The target was a bacterial toxin of the BrnT family. Its binding site spanned several strands, the loops beside them and nearby helical residues, offering hydrophobic side chains, charged groups and exposed backbone.

The target sequence was: MLIRFEWDEAKSQSNQRKHGVSFEEACQVFRDPLHVSVQDRIEGSEQRWQTLGLVQDRPLLLVAHTLRDQEGTEIVRIISARKATPIERRRYEQENG

The starting design, a 90-residue minibinder that met the site with its first and third helices, was: QINDLGFLSLLAPHAFARLVDELARSGLSEEEKREKMFDALREIYRQFAEAGEAGRRVFHRLMGVFRQVARNQGLEEMFREVAAEFRRAQ

A model of the two together, with the target as the first chain:
Amino acid sequence: MLIRFEWDEAKSQSNQRKHGVSFEEACQVFRDPLHVSVQDRIEGSEQRWQTLGLVQDRPLLLVAHTLRDQEGTEIVRIISARKATPIERRRYEQENG
Amino acid sequence: QINDLGFLSLLAPHAFARLVDELARSGLSEEEKREKMFDALREIYRQFAEAGEAGRRVFHRLMGVFRQVARNQGLEEMFREVAAEFRRAQ
């Protein structure tokens, strides 16, 4: 099972300026075994998700991403990332409480 | 080891979503769809159970995600029935 991450580097830089989070940091949420995800509407073969997860040295992040299968490799494309809101943090705690 | 559960938690909902999308678009009977859905939950559970109690706890939390995925494709009722049967079989 192979997983690969991809993103638009210009968008990662913009996200860092806007939200203080790079996409390199955003990828770390998937190392949190307790991450909480919600699937957006499915249109086409690429699934869209929002994932809440802890990254070392907090805070909790909300990452928008897609997932697709490409010849046995799961491709995760990062779209945006930001710090979770208080409501989102409570959701994470509820799901893991 | 912790990374394994994180990656499983990423991949399992994706795999389940692909299955549910396929079932929703198929001409399979309701019984055939239920059987495939049950088999998918069993296979996913097996992978998490290899990590012991921690893995089983993560799997049980993911059932909420699986339900939401099924709901997005109009199969929430089927998922609820299959999940209840799955829990009884455990």

All structures and outcomes here were computed, and none was measured in an experiment. Each design was made from, and compared with, the best one so far, called the parent sequence.

The first design carried L11F/V69S. Binder L11 had packed against target M1, I3 and E74, and binder V69 against target Q39 and W49. The calculation strongly disfavored the pair, and no reliable complex emerged. Phenylalanine may have crowded one patch while serine left the other underfilled.

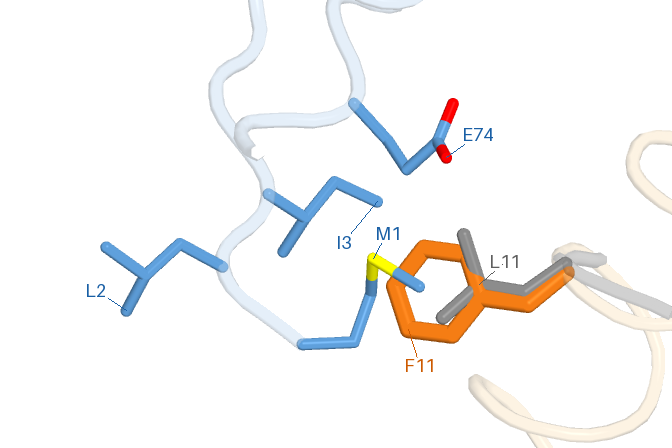
L11F beside target M1, I3 and E74, with the old side chain gray, the new one orange and target residues blue. These views use one predicted model apiece and draw its polar contacts as dashes; the text follows the consensus of the predictions, so the two can differ.

H14T/R18Y changed two first-helix residues. H14 had lain against target Q47, L67 and R68, with hydrogen bonds to Q47 and E74, while binder R18 formed a salt bridge with target E74. This design was heavily disfavored and could not be placed with confidence. Tyrosine lacks arginine's charge, so losing the bridge was a plausible cause.

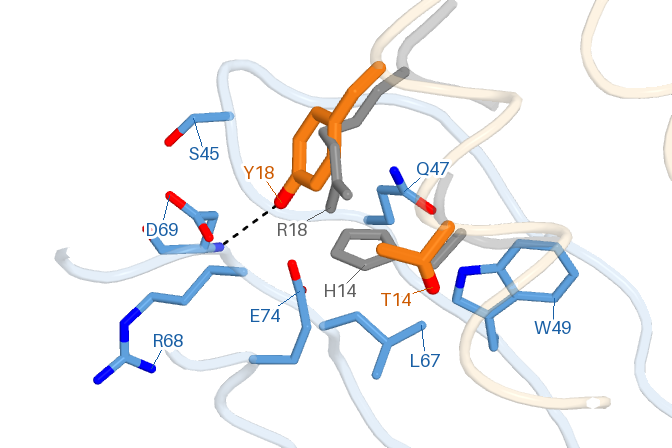
H14T/R18Y near target Q47, L67, R68 and E74.

In N3R/L10Q/R18K, the replaced residues had touched target R31 (from N3), the hydrophobic cluster I3, F30 and L67 (from L10), and E74 (from R18). The calculation came out firmly against it, leaving the binding mode uncertain. Lysine preserved the charge, but a polar glutamine probably suited the oily cluster poorly.

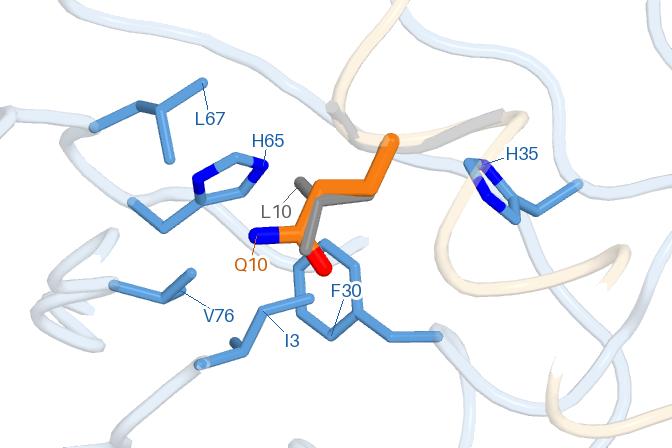
L10Q among target I3, F30 and L67.

L10G/A17R/R61Q altered the same leucine, an alanine that grazed target Q39, Q47 and W49, and an arginine resting on target N96. It was disfavored, with no dependable docking. Glycine has no side chain to bury and tends to weaken helices, either of which could have contributed.

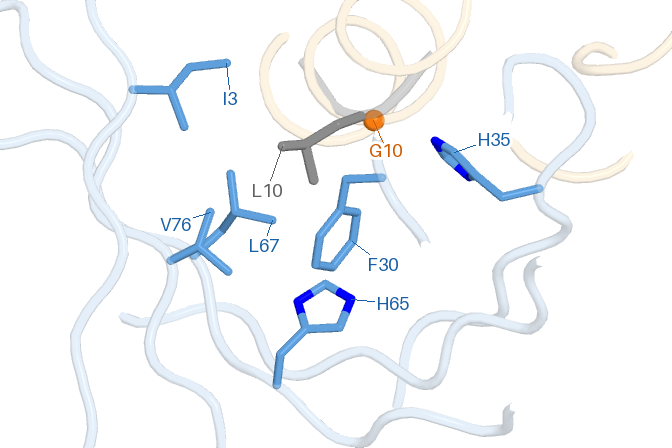
L10G near target I3, F30 and L67, with the variant laid onto the parent's pose.

Next came L10F/P13G, replacing the leucine in the target's cluster and a proline that lay against target W49. The calculation disfavored this design and settled on no clear arrangement. Phenylalanine is hydrophobic but may have had the wrong shape, and glycine offered the tryptophan little surface.

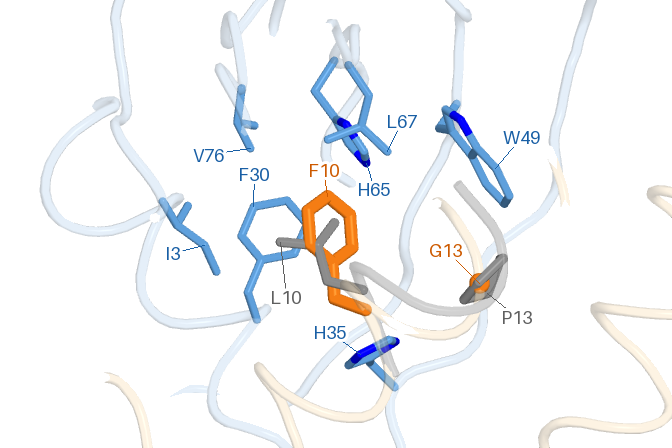
L10F/P13G with target I3, F30, L67 and W49.

L5V/L11V/V69A shortened three binder side chains, which had touched target P33, the M1, I3 and E74 patch, and Q39 and W49, respectively. It was strongly disfavored, and its placement was unreliable. The smaller groups may have left gaps, suggesting that hydrophobic character alone was insufficient.

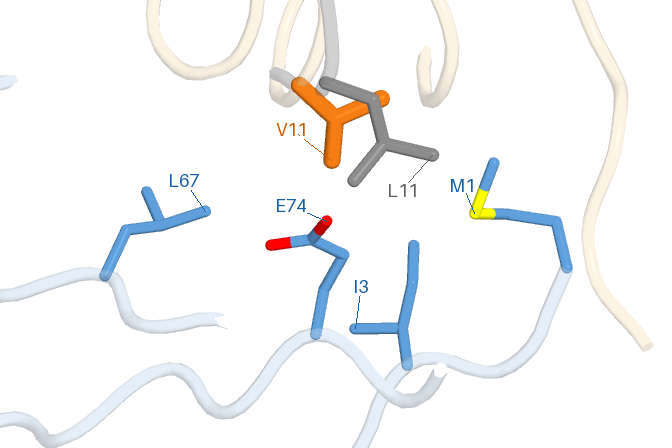
L11V near target M1, I3 and E74, overlaid on the parent's pose.

L10I/R61T/V69Y revisited the binder's contacts with the target's hydrophobic cluster, N96 and W49. The calculation disfavored it by a wide margin and produced no trustworthy complex. Isoleucine matches leucine in size but branches nearer the backbone; that difference, the shorter threonine or the bulky tyrosine could have spoiled the fit.

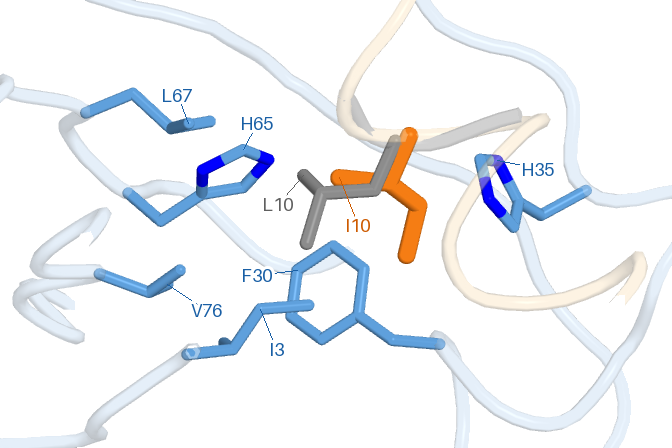
L10I near target I3, F30 and L67, overlaid on the parent's pose.

I2N/F7A/H14A replaced an isoleucine that skimmed target R31, a phenylalanine on target I3 and F30, and the histidine beside target Q47, L67, R68 and E74. The calculation favored this design, which became the parent sequence. Binder N2 now met target P33, A7 only brushed its old partners, and A14 kept just the backbone hydrogen bond to target Q47. Binder R61 also reached target L34. Removing two rings may have let the helix settle more comfortably, though no single mutation could be credited.

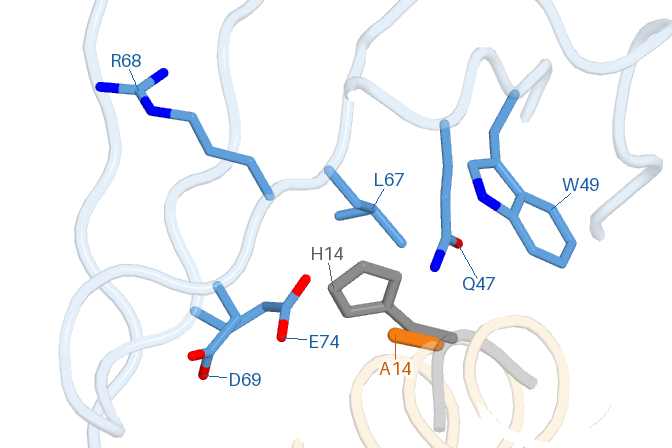
H14A beside target Q47, L67, R68 and E74.

N2E/L11P/R61E changed the new contact with target P33, the leucine on target M1, I3 and E74, and an arginine now hydrogen-bonded to target N96 and the backbone of P33 and H35. It was sharply disfavored, without a credible docked structure. Proline probably disrupted the helix, and glutamate cannot donate arginine's hydrogen bonds.

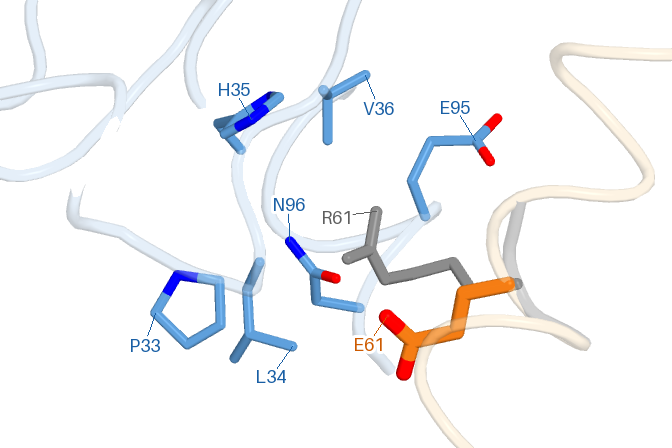
R61E near target P33, H35 and N96, overlaid on the parent's pose.

In N2L/G6Y/L10Y, the original residues had provided packing on target P33, a backbone hydrogen bond to target H35, and packing in the target's hydrophobic cluster. The calculation strongly disfavored the combination and could not position it reliably. Two tyrosines one turn apart were likely too bulky for this face.

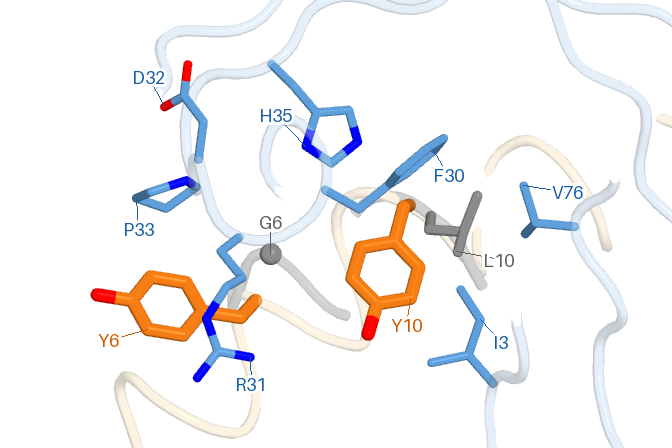
L10Y/G6Y near target I3, F30, P33 and H35.

G6L/L10E/V65S altered the same glycine and leucine, plus a valine against target W49. This design was also heavily disfavored, and its docking remained unresolved. Burying a negative charge among hydrophobic residues is costly, making glutamate a likely culprit, although leucine at binder position 6 may have crowded the target too.

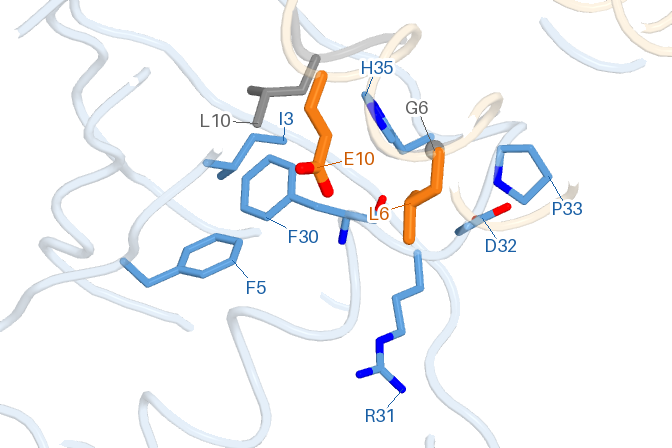
L10E/G6L near target I3, F30, P33 and H35, overlaid on the parent's pose.

G6A/V65T again changed the glycine bonded to target H35 and the valine on target W49. Favored by the calculation, it became the parent sequence. Binder A6 packed against target R31 and P33, T65 kept the W49 contact while hydrogen-bonding to the backbone of target S37, and binder A17 gained packing on target W49. Alanine probably filled a shallow space and steadied the helix, while threonine added a hydroxyl without giving up valine's branched shape.

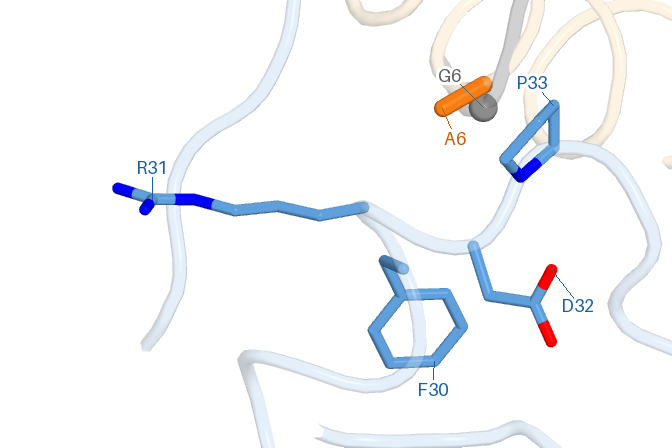
G6A beside target R31 and P33.

A14R/D39A/Q68N replaced an alanine lightly touching target L67 and E74, an aspartate with no lasting target contact, and a glutamine that packed on target V38 and Q39 and bonded to the latter's backbone. The calculation disfavored it. Binder R14 nevertheless packed on target L67, R68 and E74, forming a salt bridge with E74, and binder N68 preserved the glutamine's contacts. However, binder R18 lost its packing on target D69, and binder R61 switched backbone partners. The added arginine may have competed with R18, showing that a new salt bridge need not accompany a better design.

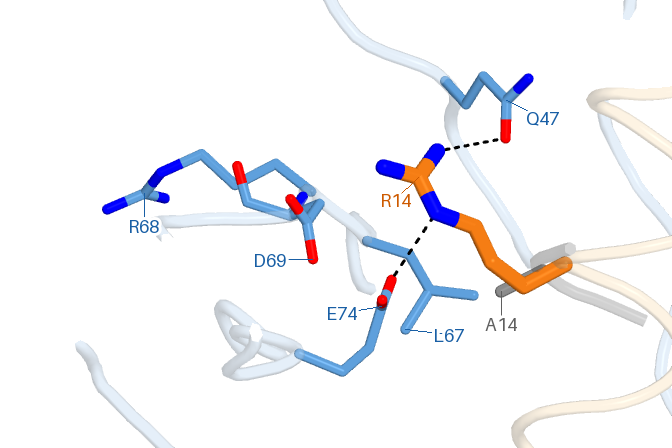
A14R beside target L67, R68 and E74.

A54F/G64S/Q68N combined that same glutamine mutation with changes at two third-helix positions lacking steady target contacts. The calculation favored this design, making it the parent sequence. Binder F54 packed on target P33 and L34, S64 hydrogen-bonded to target E95, and N68 again held target V38 and Q39. Binder Q73 also reached target I42. Covering a hydrophobic loop and supplying a donor to a carboxylate plausibly extended the interface, though their contributions were not separated.

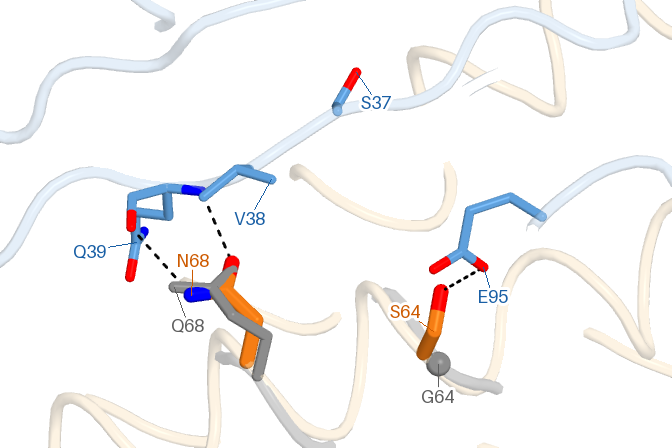
Q68N/G64S with target V38, Q39 and E95.

N3D/E30L/R57K changed three binder residues that had no persistent contact with the target in this parent. The calculation showed no real preference, so the parent sequence stayed. Binder D3 formed a salt bridge with target R31, while L30 and K57 remained unengaged. Packing was lost between binder T65 and target S37, and between binder N68 and target Q39, perhaps offsetting the bridge.

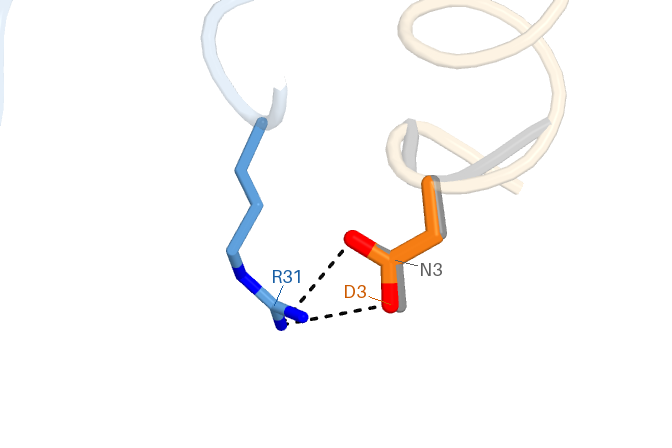
N3D beside target R31.

L11N/V58S/T65F replaced the leucine on target M1, I3 and E74, a valine grazing target P33 and L34, and the threonine against target S37 and W49. It was strongly disfavored, with no convincing complex. Asparagine likely suited the largely hydrophobic patch poorly, and phenylalanine exchanged a hydrogen-bonding hydroxyl for considerable bulk.

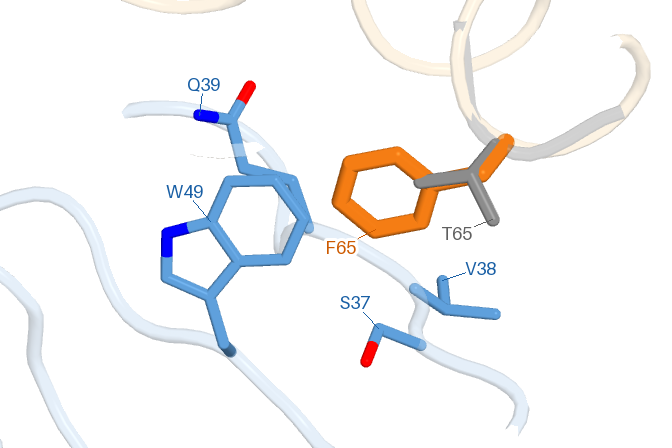
T65F near target S37 and W49, overlaid on the parent's pose.

L5W/D21A changed two binder residues that only skirted target P33 and Q47, respectively. The calculation disfavored it severely. W5 still made only slight contact, and A21 made no steady contact. Binder S9 gained packing on target H35, while binder T65 lost it on target S37. These modest shifts did not explain so large a decline.

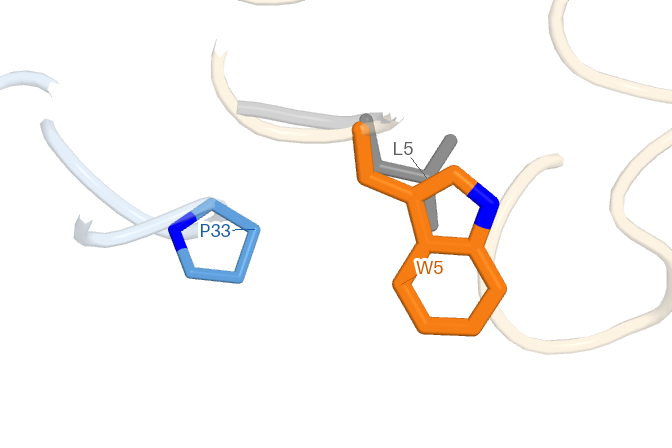
L5W beside target P33.

P13T/D21E replaced the proline on target W49 and the aspartate near target Q47. This design was favored by the calculation and became the parent sequence. Binder T13 still packed on target W49, and E21 remained peripheral. Hydrogen bonds were actually lost, from binder S9 to target P33 and H35 and from binder R61 to target N96, so the contacts did not account for the gain. Removing a proline may have relaxed the helix while threonine preserved the packing.

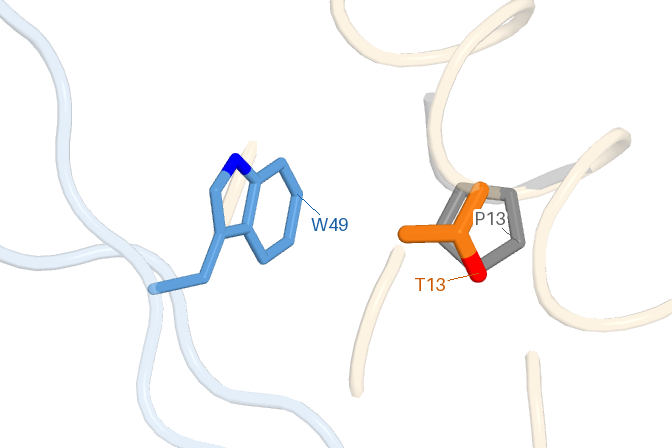
P13T against target W49.

That design was the best overall, strongly favored over the start and with a confidently predicted interface. It carried I2N/G6A/F7A/P13T/H14A/D21E/A54F/G64S/T65V-free threonine at 65 and Q68N, the threonine coming from V65T.

Its sequence was: QNNDLAALSLLATAAFARLVEELARSGLSEEEKREKMFDALREIYRQFAEAGEFGRRVFHRLMSTFRNVARNQGLEEMFREVAAEFRRAQ

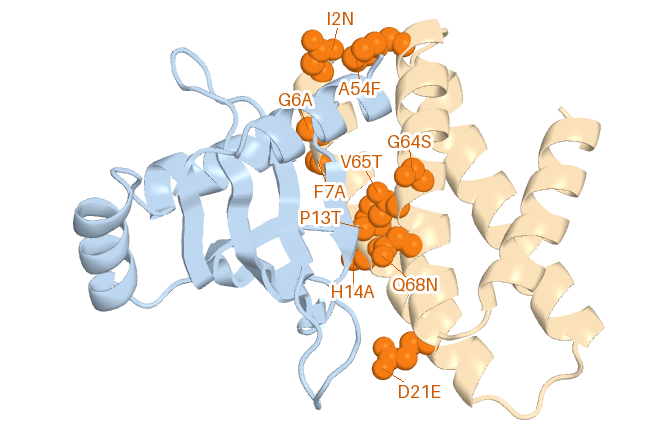
The final complex, with the target pale blue, the binder pale orange and side chains differing from the start shown as orange spheres.

The predictions favored a first helix anchored by leucines: binder L10 in the target's I3, F30, L67 and V76 cluster, and binder L11 against target M1, I3 and E74. Around them, they favored alanines at binder positions 6, 7 and 14, compact T13 and A17 against target W49, and binder R18 paired with target E74.

On the binder's third helix, they favored an aromatic F54 over target P33 and L34, and a compact hydrophobic V69 against target Q39 and W49. Polar binder residues supplied the rest: R57, R61, T65, N68 and N72 bonded to target backbone, and S64 to target E95.

The predictions argued against replacing binder L10, L11, R18, R61 or V69, against bulky groups at binder positions 6 and 65, and against adding a salt bridge without regard to its neighbors. Because mutations always came in groups, these preferences describe combinations more securely than individual residues.